A cysteine at the start of a helix, just past a threonine, a proline and a glycine, marks this site on a thioredoxin-dependent peroxiredoxin, an enzyme that reduces peroxides. The design facing it is a helical minibinder of 89 residues.

Target sequence: MSRPSEGEPAPHFELTADDGSPVSNESLAGKRYVLYFYPKDDTPGCTTQACSLRDNFGRVMATGIEVFGVSPDSVKSHVKFREKYGLPYRLLADLGHQVADAFGVWVEKSFAGKTYKGVERSSFIIGPDGRIEHVLARVKPIEHVDLVLEALAS

Starting binder: QPLEPLKEAVEYIENYLKQENPFSDLNDFLVVFDDLFEMLFADEEVKKKVDKEKVKKLINKAAKAVEKGDKEAARKFLEELIEELKKHQ

Backbone model:
Amino acid sequence: MSRPSEGEPAPHFELTADDGSPVSNESLAGKRYVLYFYPKDDTPGCTTQACSLRDNFGRVMATGIEVFGVSPDSVKSHVKFREKYGLPYRLLADLGHQVADAFGVWVEKSFAGKTYKGVERSSFIIGPDGRIEHVLARVKPIEHVDLVLEALAS
Amino acid sequence: QPLEPLKEAVEYIENYLKQENPFSDLNDFLVVFDDLFEMLFADEEVKKKVDKEKVKKLINKAAKAVEKGDKEAARKFLEELIEELKKHQ
Repeated sequence: MSRPSEGEPAPHFELTADDGSPVSNESLAGKRYVLYFYPKDDTPGCTTQACSLRDNFGRVMATGIEVFGVSPDSVKSHVKFREKYGLPYRLLADLGHQVADAFGVWVEKSFAGKTYKGVERSSFIIGPDGRIEHVLARVKPIEHVDLVLEALAS
Repeated sequence: QPLEPLKEAVEYIENYLKQENPFSDLNDFLVVFDDLFEMLFADEEVKKKVDKEKVKKLINKAAKAVEKGDKEAARKFLEELIEELKKHQ
């Protein structure tokens, strides 16, 4: 249940994207990509994070990287979220939170003394060899795109 | 009997509004109110009784007001949120 470290192989995943296509370690072999885990479609923080990536997408794509958002929401929810905000990248449906759990980001959270399980907002940059190149742990919505761009420039 | 997550959310928002400089940091607002939303709707009884889309809409309106620097509008949307949550107490 811990996050994998930089240099380790990315945990296995195979998820359905909002466009219905399968996306997996195998389908992404040879490519560099970002998996960014977020808690829920269309909340203010998750919307700001997604829109910040959208608004900076030209700079992100100039690096040659693919981007996927991952949350426990359904394919149908992801379609609505992507369409509502015009997101230029695909969203992956982790309905049972199994992929979040494999990446160590399905965690116990607390708010005002109340505990619950949820997605830790974290991002993984995975290289063409399937190994994790960067871990961006516990990111805040506004900071995310700059942290991705910094990681890609380093 | 009041639902505990609703009570905690209302108390949190009321205390948030009593701070000397509420809305001073948009990033903290976004994190906090996403967490509040998650805590509320992790509870099965809240899911059944509370209109999730209306709550999300009020939080989003407050966030947009904070982004624009319109602190009075942000306060009013959070006060509306408090009233909405109290309907189920």

Every structure and outcome here reflects a computed view of the interface, not a laboratory measurement.

The binder's helix 2 lies across the site, with its D34 hydrogen-bonded to the backbone of that cysteine, target C46. Helix 1 reaches target F111, and helix 4 lies beside target D42 and P44. Each mutant is made from, and compared with, the template, meaning the best design so far.

## Mutant 1

Problem: What does N27A do on the binder's helix 2?

Solution: It is predicted to weaken binding. Asparagine touches target K140 and I142 and hydrogen-bonds to the I142 backbone. Alanine keeps only the I142 packing, and binder L30 loses target P141. These losses probably explain the result.

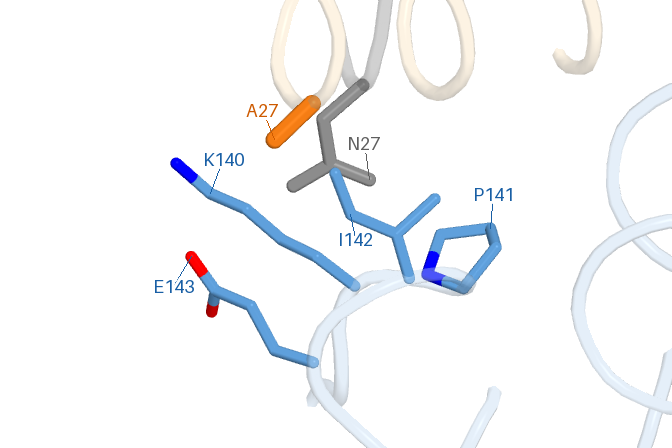
N27A, with the old side chain gray, the new one orange, and target K140, P141, I142 and E143 blue. Dashes in these pictures mark polar contacts in a single prediction; the discussion ignores those that don't recur across predictions.

## Mutant 2

Problem: E8D shortens an acidic side chain on helix 1. What follows?

Solution: Predicted affinity is higher. Glutamate only grazes target A112, whereas aspartate forms a salt bridge with target K114, as binder E4 now does too. Better charge pairing is the likely cause. E8D joins the template.

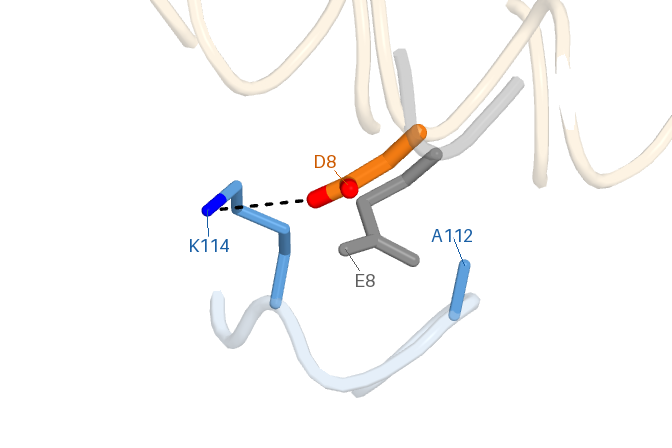
E8D beside target A112 and K114.

## Mutant 3

Problem: How does Y12M, exchanging a ring for a flexible chain on helix 1, fare?

Solution: It is expected to hurt. Tyrosine rests against target F111; methionine touches both F111 and A112. The added contact apparently cannot replace the pairing of two aromatic rings.

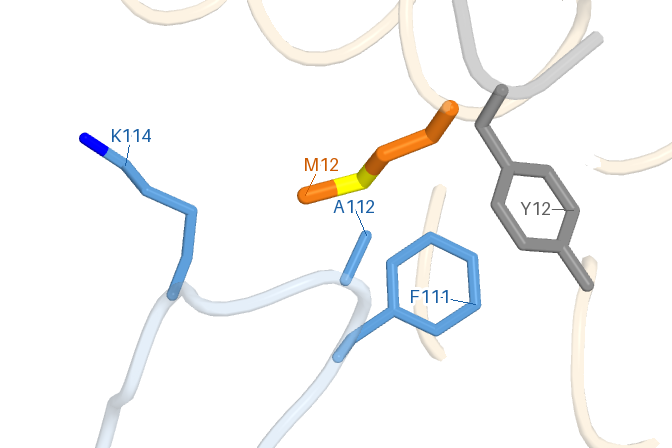
Y12M with target F111, A112 and K114.

## Mutant 4

Problem: N60K puts a positive charge on helix 4. What is the effect?

Solution: Predicted affinity is lower. Asparagine hydrogen-bonds to the backbone of target D42 and touches target P44, while lysine finds no lasting partner. The binder shifts, losing contacts with target P39, K40 and K114, which suggests that asparagine helps position it.

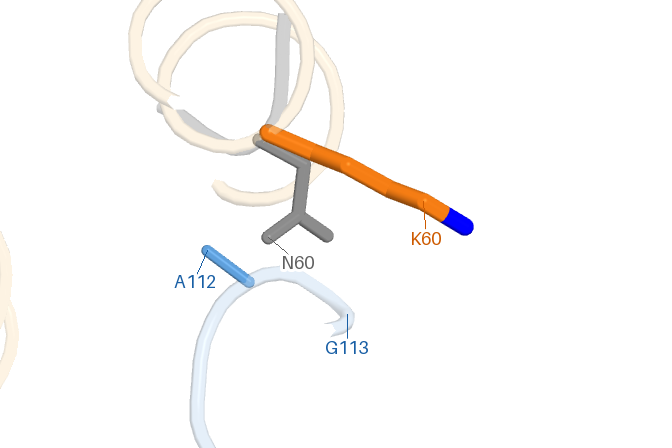
N60K near target A112 and G113, with the old binder laid onto the new pose.

## Mutant 5

Problem: What happens with P5A, early in helix 1?

Solution: Predicted affinity is about the same, and the template keeps proline. Both side chains touch target K114. Binder E4 loses its salt bridge to that lysine, so this bridge may matter little.

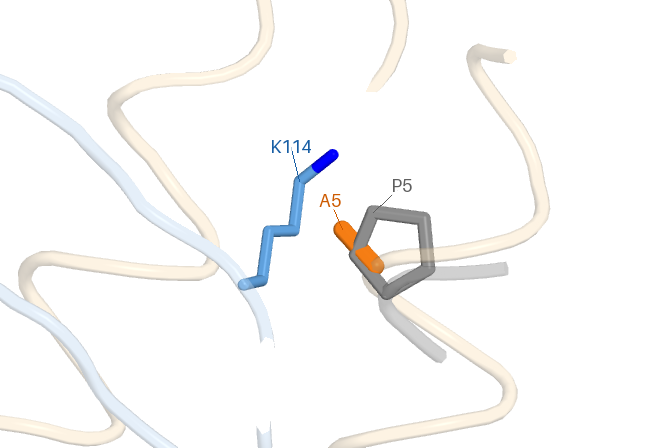
P5A beside target K114.

## Mutant 6

Problem: How does E38F, an acid-to-aromatic substitution on helix 2, compare?

Solution: It is predicted to weaken binding. Phenylalanine keeps glutamate's contacts with target P39 and Y116 and adds K40 and T43, but gives up the salt bridge to target K109. The charge pair seems worth more than the extra packing.

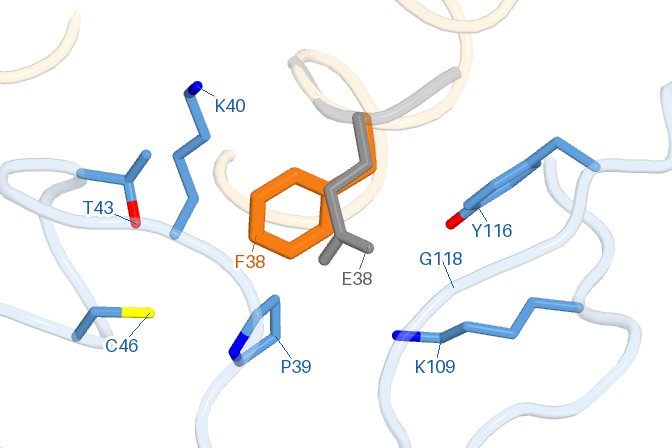
E38F among target P39, K40, T43, K109 and Y116.

## Mutant 7

Problem: What comes of Y12E, which adds an acid to helix 1?

Solution: Predicted affinity falls. Glutamate retains target F111 and reaches A112, and salt bridges form elsewhere, but binder P5, D34 and F37 each lose packing. The missing ring is again a plausible cause.

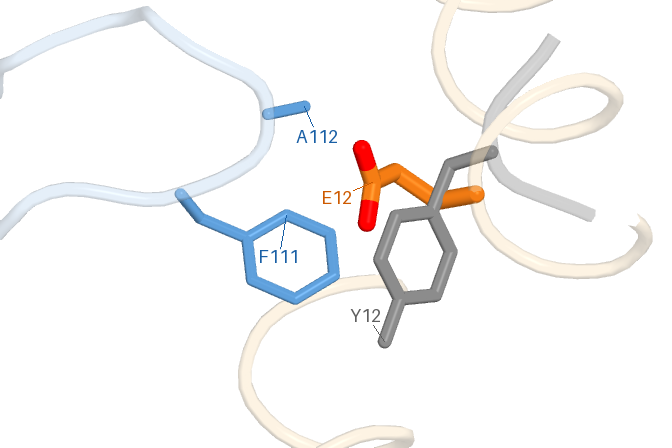
Y12E beside target F111 and A112.

## Mutant 8

Problem: Y12A leaves only a methyl group at the same position. What results?

Solution: It is expected to hurt. Alanine still touches target F111 and binder K56 gains a salt bridge to target D42, but binder P5, F37 and A42 lose contacts. Simply touching F111 appears insufficient, and the template keeps tyrosine.

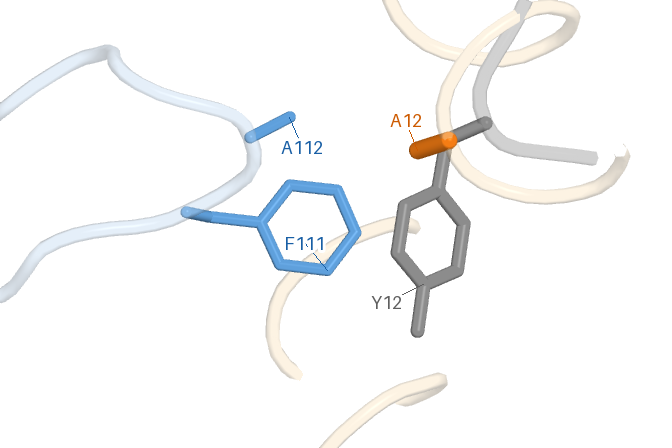
Y12A with target F111 and A112.

## Mutant 9

Problem: L30Q makes a hydrophobic position on helix 2 polar. How does it fare?

Solution: It is predicted to strengthen binding. Leucine contacts target P44, G45, T48, P141 and I142. Glutamine packs only against P44 but hydrogen-bonds to T48. That bond plausibly outweighs the lost contacts, including others made by binder E4, L26 and N27. L30Q is carried forward.

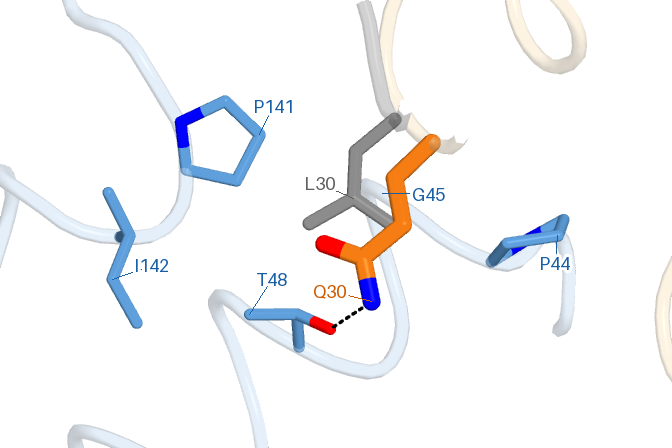
L30Q among target P44, G45, T48, P141 and I142.

## Mutant 10

Problem: What does the added bulk of A63L do on helix 4?

Solution: Predicted affinity is much lower. Leucine touches target P44 just as alanine does, but binder N60 loses its contact with that proline. Crowding is a reasonable inference, and a restored salt bridge from binder E4 to target K114 does not compensate.

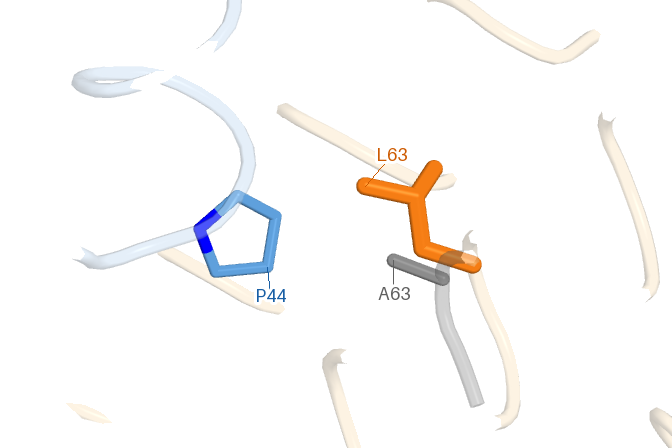
A63L beside target P44.

## Mutant 11

Problem: N60E places a negative charge on helix 4. What follows?

Solution: It is expected to hurt greatly. Glutamate still touches target P44 but cannot donate asparagine's hydrogen bond to the target D42 backbone, and helix 2 trades several contacts for others. Lysine also loses this bond, which points to its importance.

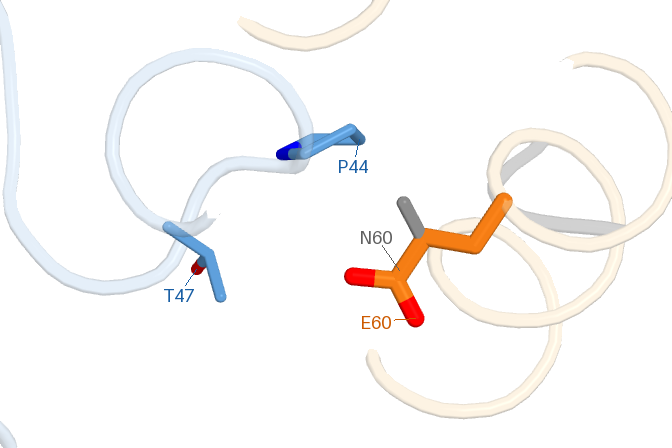
N60E near target P44 and T47, with the old binder laid onto the new pose.

## Mutant 12

Problem: How does a large ring on helix 1, through D8W, affect the design?

Solution: It is predicted to weaken binding. In this template aspartate only brushes target K114. Tryptophan instead meets target P44 and T47, with the binder docked differently, so the cost may reflect the whole rearrangement.

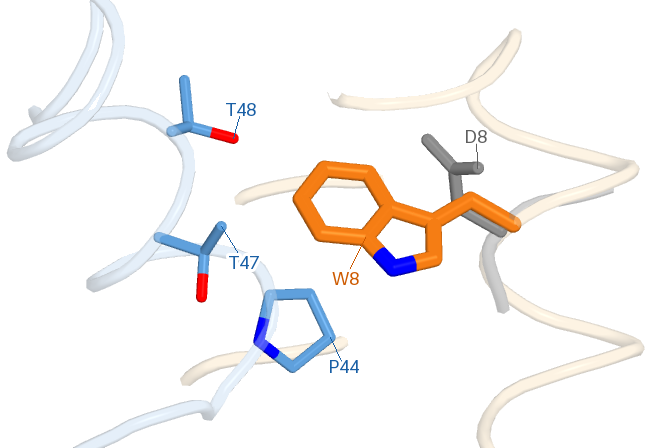
D8W near target P44, T47 and T48, with the old binder laid onto the new pose.

## Mutant 13

Problem: What happens when N27Y enlarges a side chain on helix 2?

Solution: Predicted affinity drops sharply. Asparagine now touches only target I142, and tyrosine adds K140 and P141. However, binder V31 loses target P141, binder D34 loses packing against target G45, and binder K56 loses its hydrogen bond to the target D41 backbone. The ring may unseat the wider interface.

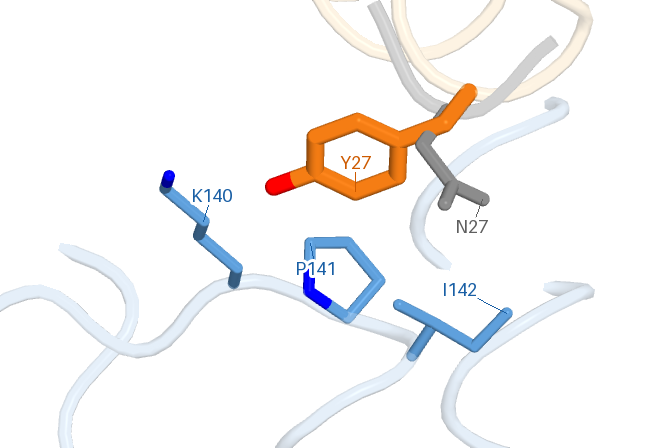
N27Y beside target K140, P141 and I142.

## Mutant 14

Problem: A42S adds a hydroxyl on helix 2. What is the effect?

Solution: Predicted binding is essentially unchanged, so alanine stays. Either residue lies against target Y116, and the hydroxyl gains no hydrogen bond to the target.

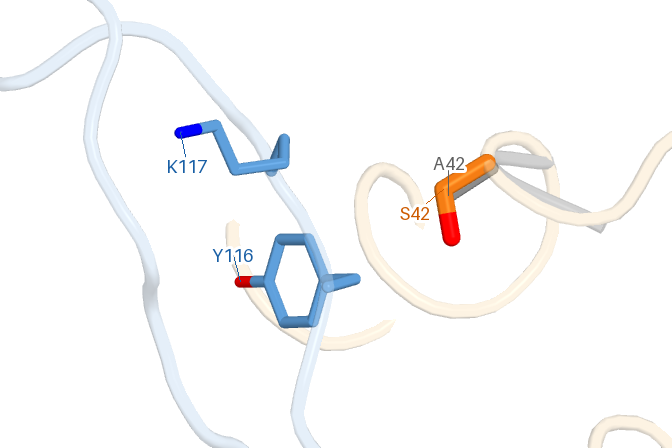
A42S with target Y116 and K117.

## Mutant 15

Problem: How does D35T, which removes a charge from helix 2, compare?

Solution: It is predicted to weaken binding greatly. Both residues touch target F111, so local contacts do not explain the drop. Elsewhere, binder V31 loses target P141 and binder K56 loses its bond to target D41. Threonine's branched side chain may disturb the helix.

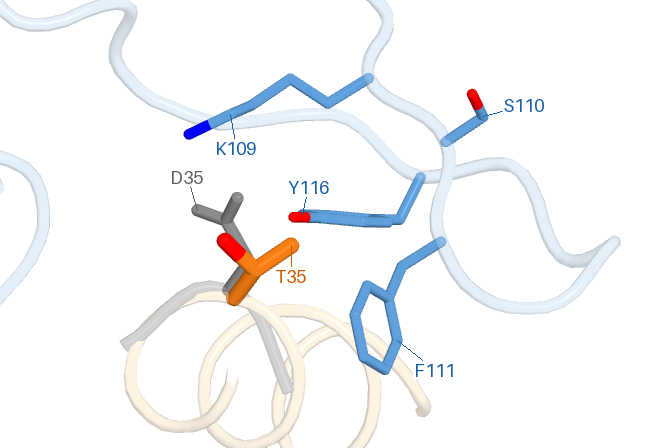
D35T among target K109, S110, F111 and Y116.

## Mutant 16

Problem: F33M exchanges a ring for a flexible chain on helix 2. What results?

Solution: It is expected to help. Phenylalanine has no consistent contact with the target, whereas methionine reaches target P44, perhaps thanks to its flexibility. Binder D34 stops touching that proline. F33M enters the template.

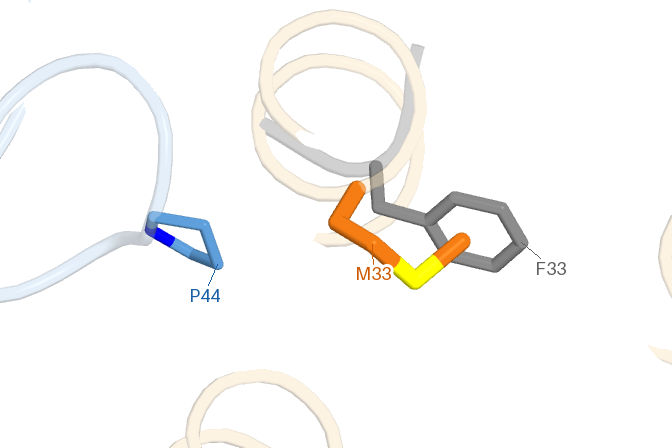
F33M beside target P44.

## The resulting design

The best design combines E8D, L30Q and F33M, with a confidently modelled interface and much higher predicted affinity than the start.

Final binder: QPLEPLKDAVEYIENYLKQENPFSDLNDFQVVMDDLFEMLFADEEVKKKVDKEKVKKLINKAAKAVEKGDKEAARKFLEELIEELKKHQ

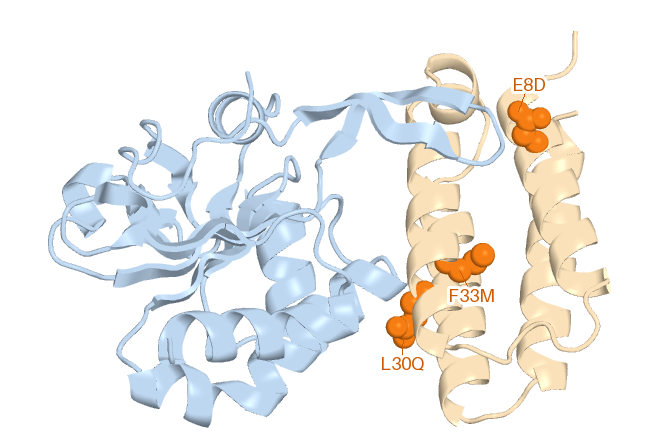
The final complex, with the target pale blue, the binder pale orange, and side chains that differ from the start as orange spheres.

The predictions favor a binder that surrounds target P44 with well-fitted side chains: glutamine at 30 bonding to target T48, methionine at 33, asparagine at 60 bonding to the target D42 backbone, and a small alanine at 63. At the center, binder D34 hydrogen-bonds to target T43, G45 and C46 and pairs with target R121, though no substitution tests it.

Along the target's strands, they favor tyrosine at binder 12 against target F111, glutamate at 38 for target K109, and aspartates at binder 8 and 35. Near target I142, asparagine at binder 27 is preferred to both a smaller and a larger residue. Binder positions 5 and 42 tolerate the small changes tried.

They disfavor large side chains at binder 8, 27 and 63, long charged ones at 60, and removal of the ring at 12 or the acids at 35 and 38. Extra packing is not expected to help when it displaces a well-placed hydrogen bond or salt bridge.